# A helical minibinder against an N-acetyltransferase domain-containing protein

How does a small protein grip an exposed helix where hydrophobic side chains lie among charged and polar ones? Covering nonpolar surface is favorable, but polar groups that lose their water need new partners. This is the problem posed by the target, an N-acetyltransferase domain-containing protein, to a 94-residue minibinder.

Target sequence: MTEKIRMATKDDAKAILAIYAPYVKETAITFEYEVPSLIDFEARIIQTLSRYPYLVAQKEDGTIVGYAYAGVYKGRAAYDWSCEVTIYLAKDVKSQGLGTRLYQALEVELQKLNIIQVLACVTAGNIGSIKFHEKLGYEQAGFFSNLGYKFNEWYDVVWLQKTIQPVTIPPKKFIPYKKDLR

Starting binder: GYEQLLKLARKRVFAGREILSDPSLSKDEQYEKLRKEVIRLMREAFGNAVSDNSIEEVYLFVLYNVQTALENGQGDDAMMEKIAKPVADFIENL

Backbone model:
């Protein structure tokens, strides 16, 4: 079975939130304490798409089984060529390599925007995610002890970094994502 | 022109601040009132040239940016003016 990777719309919010909510409730993979409302999650998708790609992986039957998106790393213009990337897969998804395909598709979209640096924030105990990112060419760039608190515990955080195209001087101008004008 | 889009964006952003900070309204009432106000302002400015889907996207964009600013204690006029520009850009790119 081959999932189609496409740009999200706000109408995907319910399906995406259904993937995200168990991670919020049951894990420290995200430091969010409460599952956001559907409206607030729709608003997050629209905000992301105003500047960055937001991708979903969809089976032929229409089921959304994973998503990946980029977001601002820091808000000052000097950081325009850097972004944070995030990926989630449905916990029961069986398709091997789906995370790789989602991240590769996201990186292609980010290259079109002239993004140079991508950063991923991973809870340090999530060894599988760290190895996944490293396999994709990310390198550990930072470690922060006791950075997040959840479930009556402190969690360490690893930041991973990948350069997705040449570091030129000057860089080509960052071009915010624009949805198709159809 | 763009200057008119910016004036329209200001109306939406400042209305958003007033609605989302109104203590007499529940969260659901704030969201619905903002939705209705954005619909009204978009139809006054653009009539049927904008789709209902486009208006919903403007509503969600205004909601995110104004609510985030208010949650961060940044509800002053200067911040609302700063938000008005990206709102105008968002409307321009519909």

Every structure and binding outcome here is a computed prediction, with no laboratory measurement behind it. Each variant is made from the current lead, the best design up to that point, and compared with it. Substitutions are always in the binder.

## The contact face of helix 3

Problem: Binder Glu57 rests against target Lys10 and Ile46 and forms a salt bridge with target Lys179. Compare the Glu57Tyr variant with the starting design: which is predicted to bind more tightly?

Solution: The starting design, by far. The variant has no reliably modelled binding position. Tyrosine removes the charge that pairs with the target's lysine, and its ring may also be too bulky.

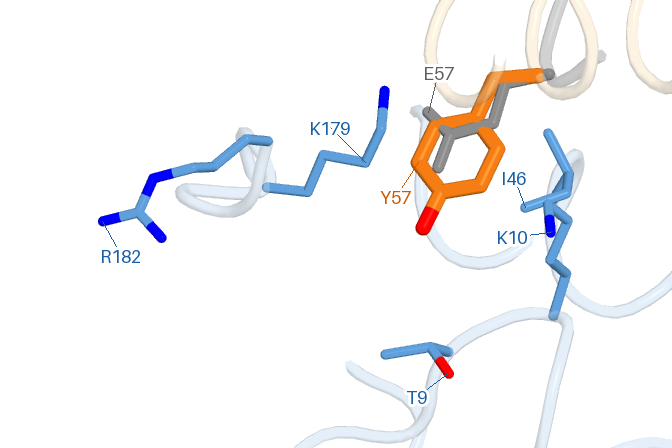
Glu57Tyr, with the old side chain in gray, the new one in orange, and target Thr9, Lys10, Ile46, Lys179 and Arg182 in blue. Only one of the repeated predictions is pictured each time, with dashes for its possible hydrogen bonds; the text goes by what most predictions agree on, which may be fewer bonds.

Problem: Binder Asn65 makes a hydrogen bond to target Gln47. Is Asn65Gly likely to strengthen binding?

Solution: No, it is predicted to weaken it greatly, and the binder's placement becomes uncertain. Glycine has no side chain to make the bond, and its flexibility may also loosen helix 3.

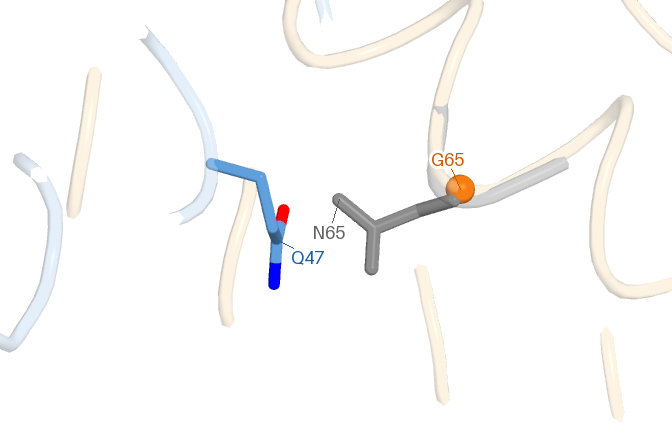
Asn65Gly beside target Gln47.

Problem: Binder Phe61 lies across target Ile46, Gln47 and Ser50. Is Phe61Gln likely to harm binding?

Solution: Yes, the predicted harm is large. No convincing complex emerges, probably because a flexible amide cannot cover this patch as a broad hydrophobic ring does.

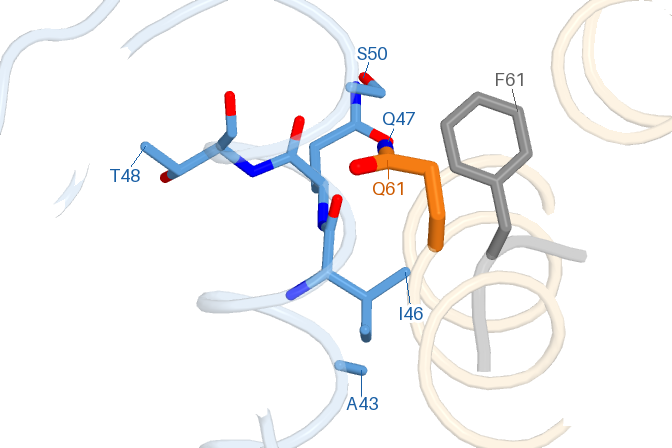
Phe61Gln laid onto the earlier design's pose, with target Ala43, Ile46, Gln47, Thr48 and Ser50.

Problem: Binder Gln67 makes a hydrogen bond to target Asp40. Which is expected to bind more tightly, the Gln67Lys variant or the current lead?

Solution: The variant, which becomes the current lead. The lysine only grazes target Asp40, so close contact does not explain the gain. Attraction between opposite charges, which acts over a distance, may contribute.

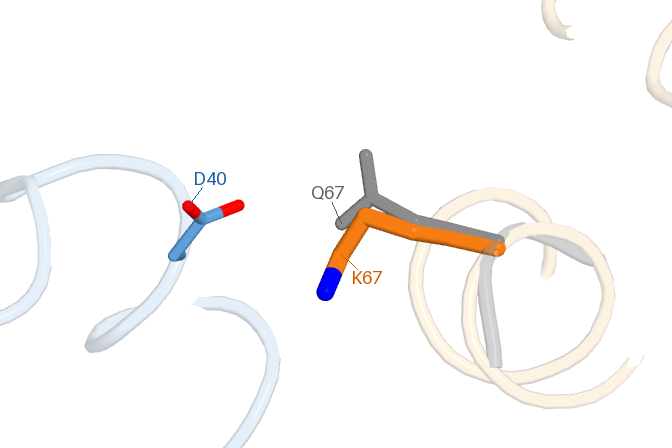
Gln67Lys beside target Asp40.

## Helices 1 and 4, beyond the contact face

Problem: Binder Leu5, in helix 1, has no lasting contact with the target. Is Leu5Lys likely to strengthen binding?

Solution: Yes, predicted binding improves, and the substitution is kept. Lysine makes no regular contact either, so the interface offers no explanation. A charged side chain may simply suit this part of the binder better.

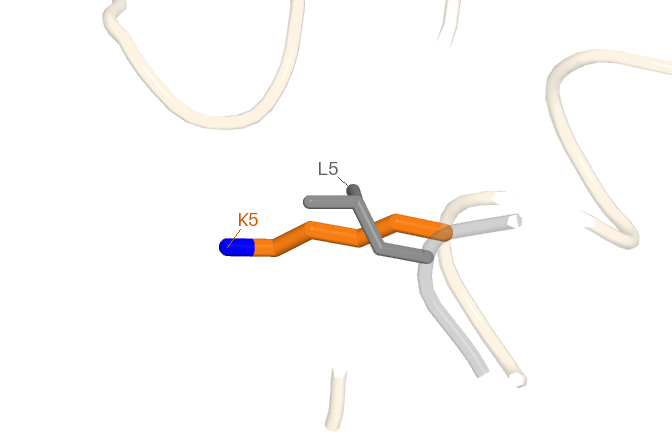
Leu5Lys, with no target residue near enough to draw.

Problem: Binder Lys85, in helix 4, also lacks a consistent target partner. Is Lys85Glu likely to be harmful?

Solution: No, it is predicted to help, and it joins Gln67Lys and Leu5Lys in the current lead. Glutamate gains no stable contact. Any benefit is presumably indirect, perhaps through the binder's distribution of charge.

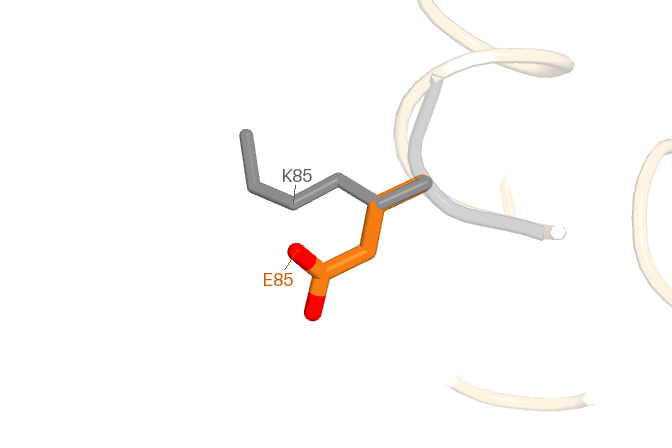
Lys85Glu, with no target residue in drawing range.

## Helix 3 opposite target Ala43

Problem: Binder Leu60 sits against target Glu42, Ala43 and Ile46. Compare the Leu60Ile variant with the current lead: which has the tighter predicted binding?

Solution: The current lead, by a wide margin. The variant cannot be placed on the target with confidence. Isoleucine is just as large and similarly hydrophobic, but branches closer to the backbone, which suggests that shape matters here.

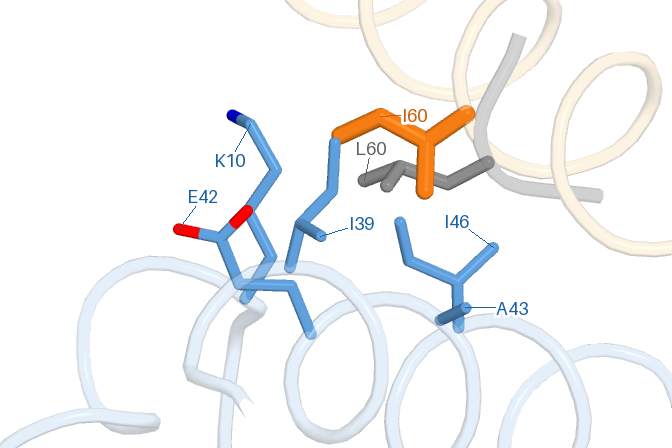
Leu60Ile among target Lys10, Ile39, Glu42, Ala43 and Ile46.

Problem: Binder Tyr64 covers target Ala43, Arg44 and Gln47. Is Tyr64His likely to strengthen binding?

Solution: No, modelled binding is much weaker. Histidine keeps only the contact with target Gln47. Its smaller, more polar ring probably covers too little of the surface.

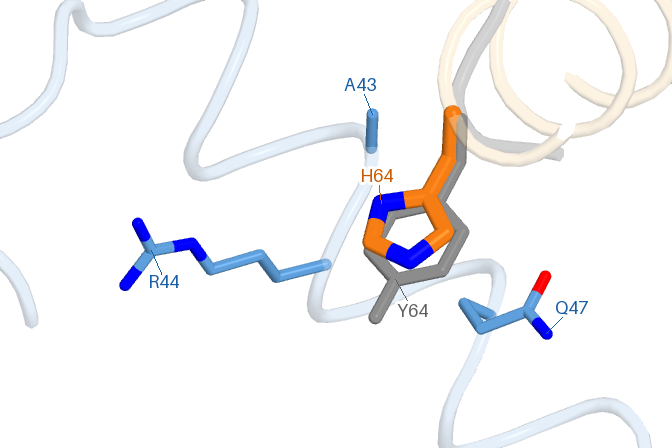
Tyr64His with target Ala43, Arg44 and Gln47.

## The edge near target Lys10 and outlying positions

Problem: Binder Asn53, in helix 3, makes a hydrogen bond to target Lys10, while binder Ala88, in helix 4, has no regular target contact. Is Asn53Asp+Ala88Val likely to harm binding?

Solution: No, the pair is predicted to be roughly neutral, and it is not kept. The aspartate forms a salt bridge with target Lys10 but also lies near target Asp11, so attraction and repulsion may cancel. The valine finds no target partner. The separate effects of the two substitutions are unknown.

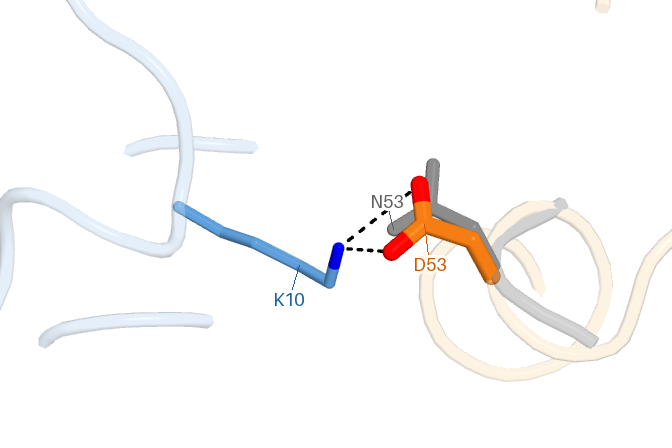
Asn53Asp beside target Lys10.

Problem: Binder Gln4 and Arg12, both in helix 1, make no sustained contact with the target. Which is expected to bind more tightly, Gln4Lys+Arg12Ile or the current lead?

Solution: The variant, and both substitutions carry forward. Neither new side chain engages the target consistently, so contacts leave the gain unexplained, and neither can be credited alone.

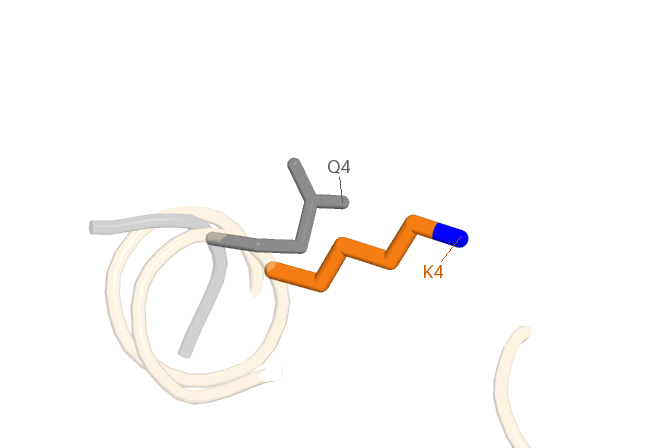
Gln4Lys, with no target residue close enough to show.

## The rim at target Ile39

Problem: Binder Tyr59, in helix 3, just brushes target Ile39. Is Tyr59Phe likely to strengthen binding?

Solution: No, the prediction is about the same, so tyrosine stays. Phenylalanine settles more fully against target Ile39 without a clear benefit. The hydroxyl group appears to be dispensable.

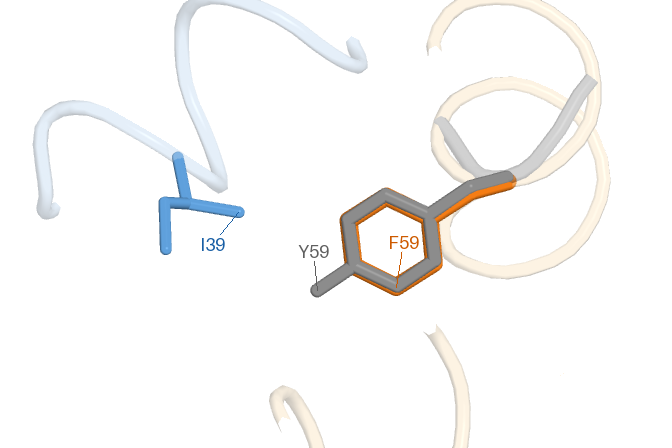
Tyr59Phe beside target Ile39.

Problem: Tyr59Leu puts a branched aliphatic side chain in place of the ring that skims target Ile39. Is it likely to be harmful?

Solution: Yes, predicted binding weakens. Leucine has no persistent target contact. Binder Tyr31, in helix 2, loses its packing and hydrogen bond with target Asp40, although binder Glu56 gains a salt bridge with target Lys10. The ring at position 59 may help to position other parts of the interface.

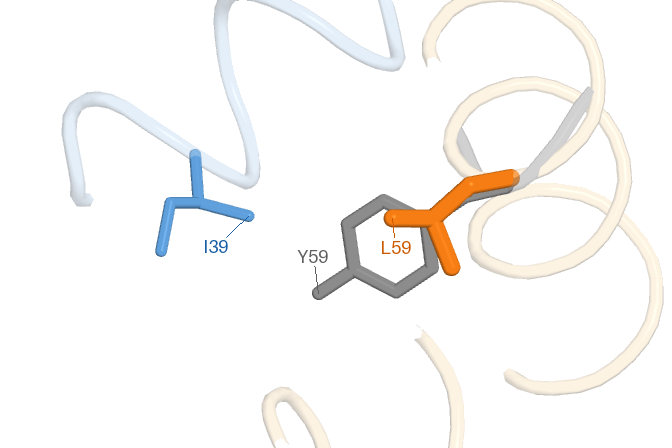
Tyr59Leu with target Ile39.

## Helix 1, away from the contact face

Problem: Binder Glu18 has no regular partner on the target. Compare the Glu18Asp variant with the current lead: which is predicted to bind more tightly?

Solution: Neither; they look equivalent, and glutamate stays. Aspartate also lacks a target partner. It keeps the negative charge, and its shorter reach seems to matter little here.

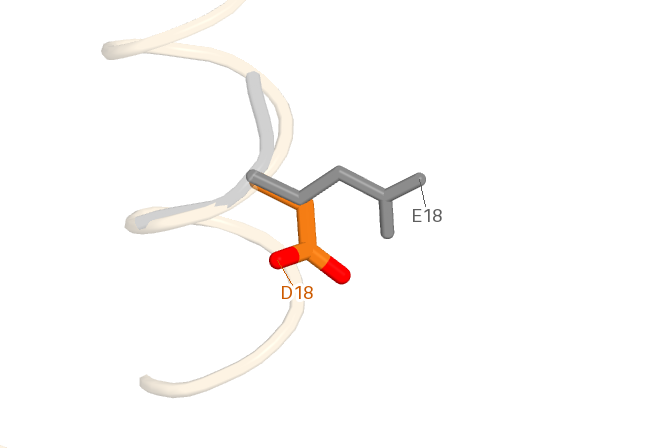
Glu18Asp, with no target residue near enough to appear.

## Aromatic side chains along the target helix

Problem: Binder Phe61 contacts target Ile46, Gln47 and Ser50, and binder Phe90 reaches target Ile46 and Ser50 from helix 4. Is Phe61Gln+Phe90Ser likely to strengthen binding?

Solution: No, computed binding falls sharply. Glutamine makes only glancing contact with the old partners, and serine has no steady hold on the target. The pair probably strips the hydrophobic cover from target Ile46. Since Phe61Gln alone is very damaging in the starting design, the share due to Phe90Ser is unclear.

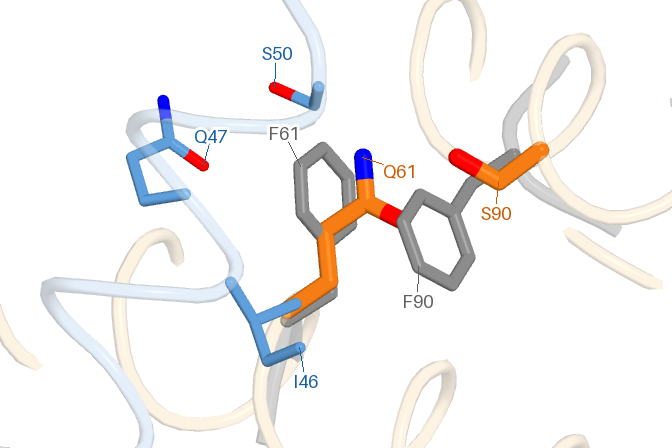
Phe61Gln+Phe90Ser with target Ile46, Gln47 and Ser50.

Problem: Tyr64Asp puts a negative charge where the binder's ring meets target Ala43, Arg44 and Gln47. Is it likely to harm binding?

Solution: Yes, a severe loss is predicted, with no dependable bound arrangement. Although aspartate can in principle pair with arginine, it is probably too short and too costly to dehydrate to replace the ring.

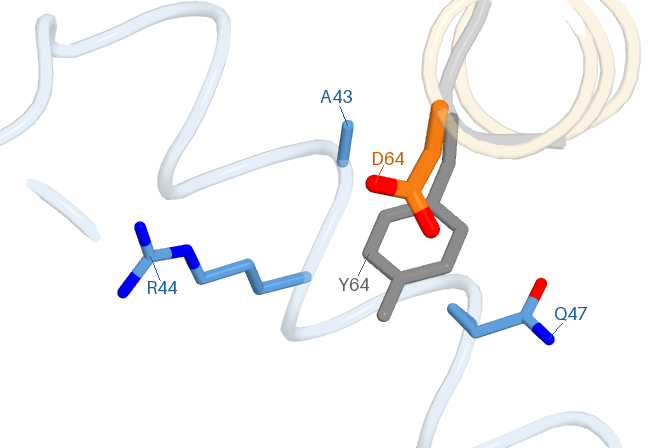
Tyr64Asp laid onto the earlier design's pose, with target Ala43, Arg44 and Gln47.

Problem: Tyr59Gln places an amide where the binder's tyrosine lightly touches target Ile39. Which is expected to bind more tightly, the variant or the current lead?

Solution: The current lead. Glutamine still grazes target Ile39, binder Leu60 and Leu63 now press against that residue, and binder Glu56 gains a salt bridge with target Lys10. These added contacts do not explain the decline. Taken with the phenylalanine and leucine variants, the result suggests a preference for an aromatic ring.

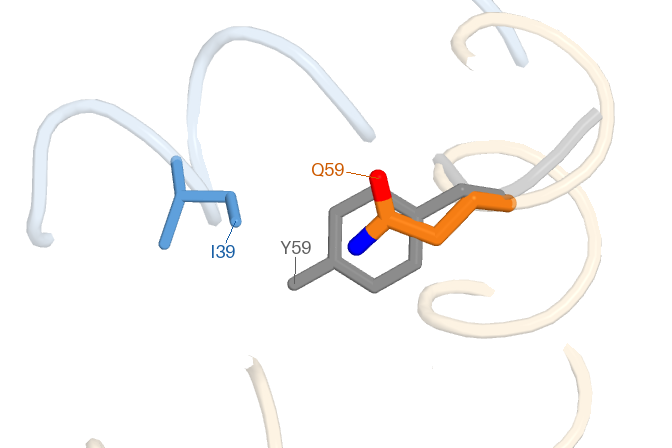
Tyr59Gln beside target Ile39.

Problem: Phe61Arg exchanges the ring lying on target Ile46, Gln47 and Ser50 for a long, positively charged side chain. Is it likely to strengthen binding?

Solution: No, binding is predicted to be far weaker, and no well-defined complex results. Like glutamine, arginine brings a polar end to a position that appears to need hydrophobic bulk.

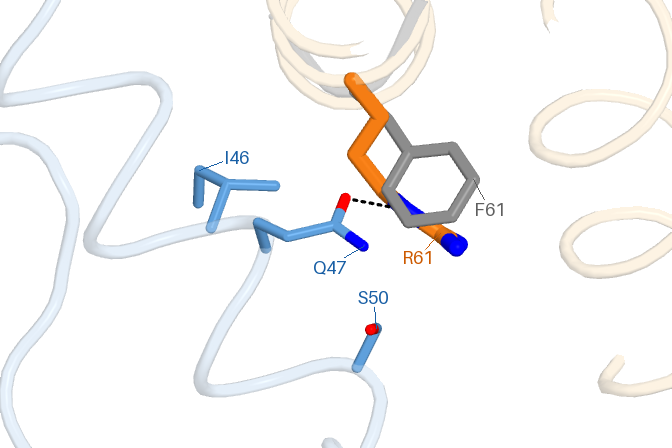
Phe61Arg with target Ile46, Gln47 and Ser50.

Problem: Tyr64Gln replaces the ring against target Ala43, Arg44 and Gln47 with a neutral amide. Is it likely to be harmful?

Solution: Yes, predicted binding weakens, though less than with histidine or aspartate. Glutamine still touches the same target residues. Its flexible chain may follow the surface better than those two can, while lacking the broad face of tyrosine.

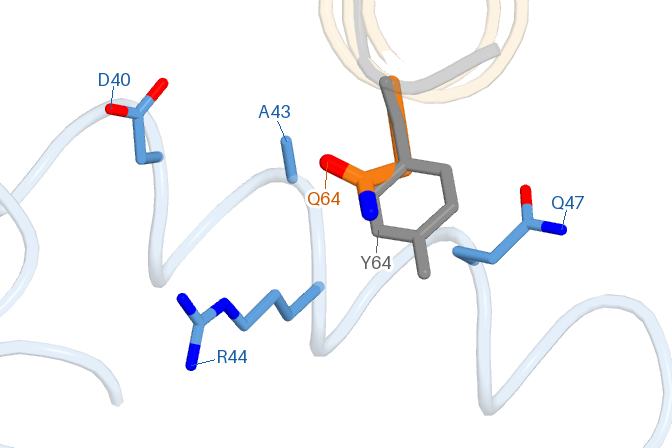
Tyr64Gln with target Asp40, Ala43, Arg44 and Gln47.

## The whole interface

The best design in the series carries Gln4Lys+Leu5Lys+Arg12Ile+Gln67Lys+Lys85Glu. It ranks far above the start in predicted binding, and its interface is modelled with confidence.

Final binder: GYEKKLKLARKIVFAGREILSDPSLSKDEQYEKLRKEVIRLMREAFGNAVSDNSIEEVYLFVLYNVKTALENGQGDDAMMEKIAEPVADFIENL

The central contacts of helix 3 remain. At the edges of this model, binder Lys27 forms a salt bridge with target Asp40, and binder Asn93 leans on target Lys178.

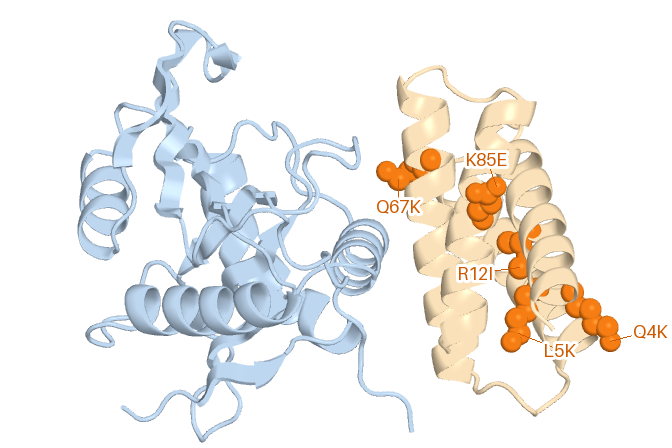
The whole final complex, with the target in pale blue, the binder in pale orange, and side chains that differ from the start as orange spheres.

## What this target wants from a binder

The predictions favor a helix that lays Leu60, Phe61 and Tyr64 over the target surface around Ala43, Ile46 and Gln47. Among the side chains compared, position 60 prefers the shape of leucine, position 61 a hydrophobic ring, and position 64 the large ring of tyrosine. Beside them, the predictions favor an acidic Glu57 facing target Lys179 and the amide of Asn65 facing target Gln47.

At the rim, binder position 59 does about equally well with tyrosine or phenylalanine. Binder Tyr31 and Phe90 extend the contact surface, though neither is substituted on its own. Lysine is favored over glutamine at binder position 67, near target Asp40. The other gains lie outside the contact face, and their causes remain uncertain.

The predictions argue against moving the side-chain branch at binder position 60, giving up the polar pairings at 57 and 65, or replacing the rings at 59, 61 and 64 with smaller or more polar side chains.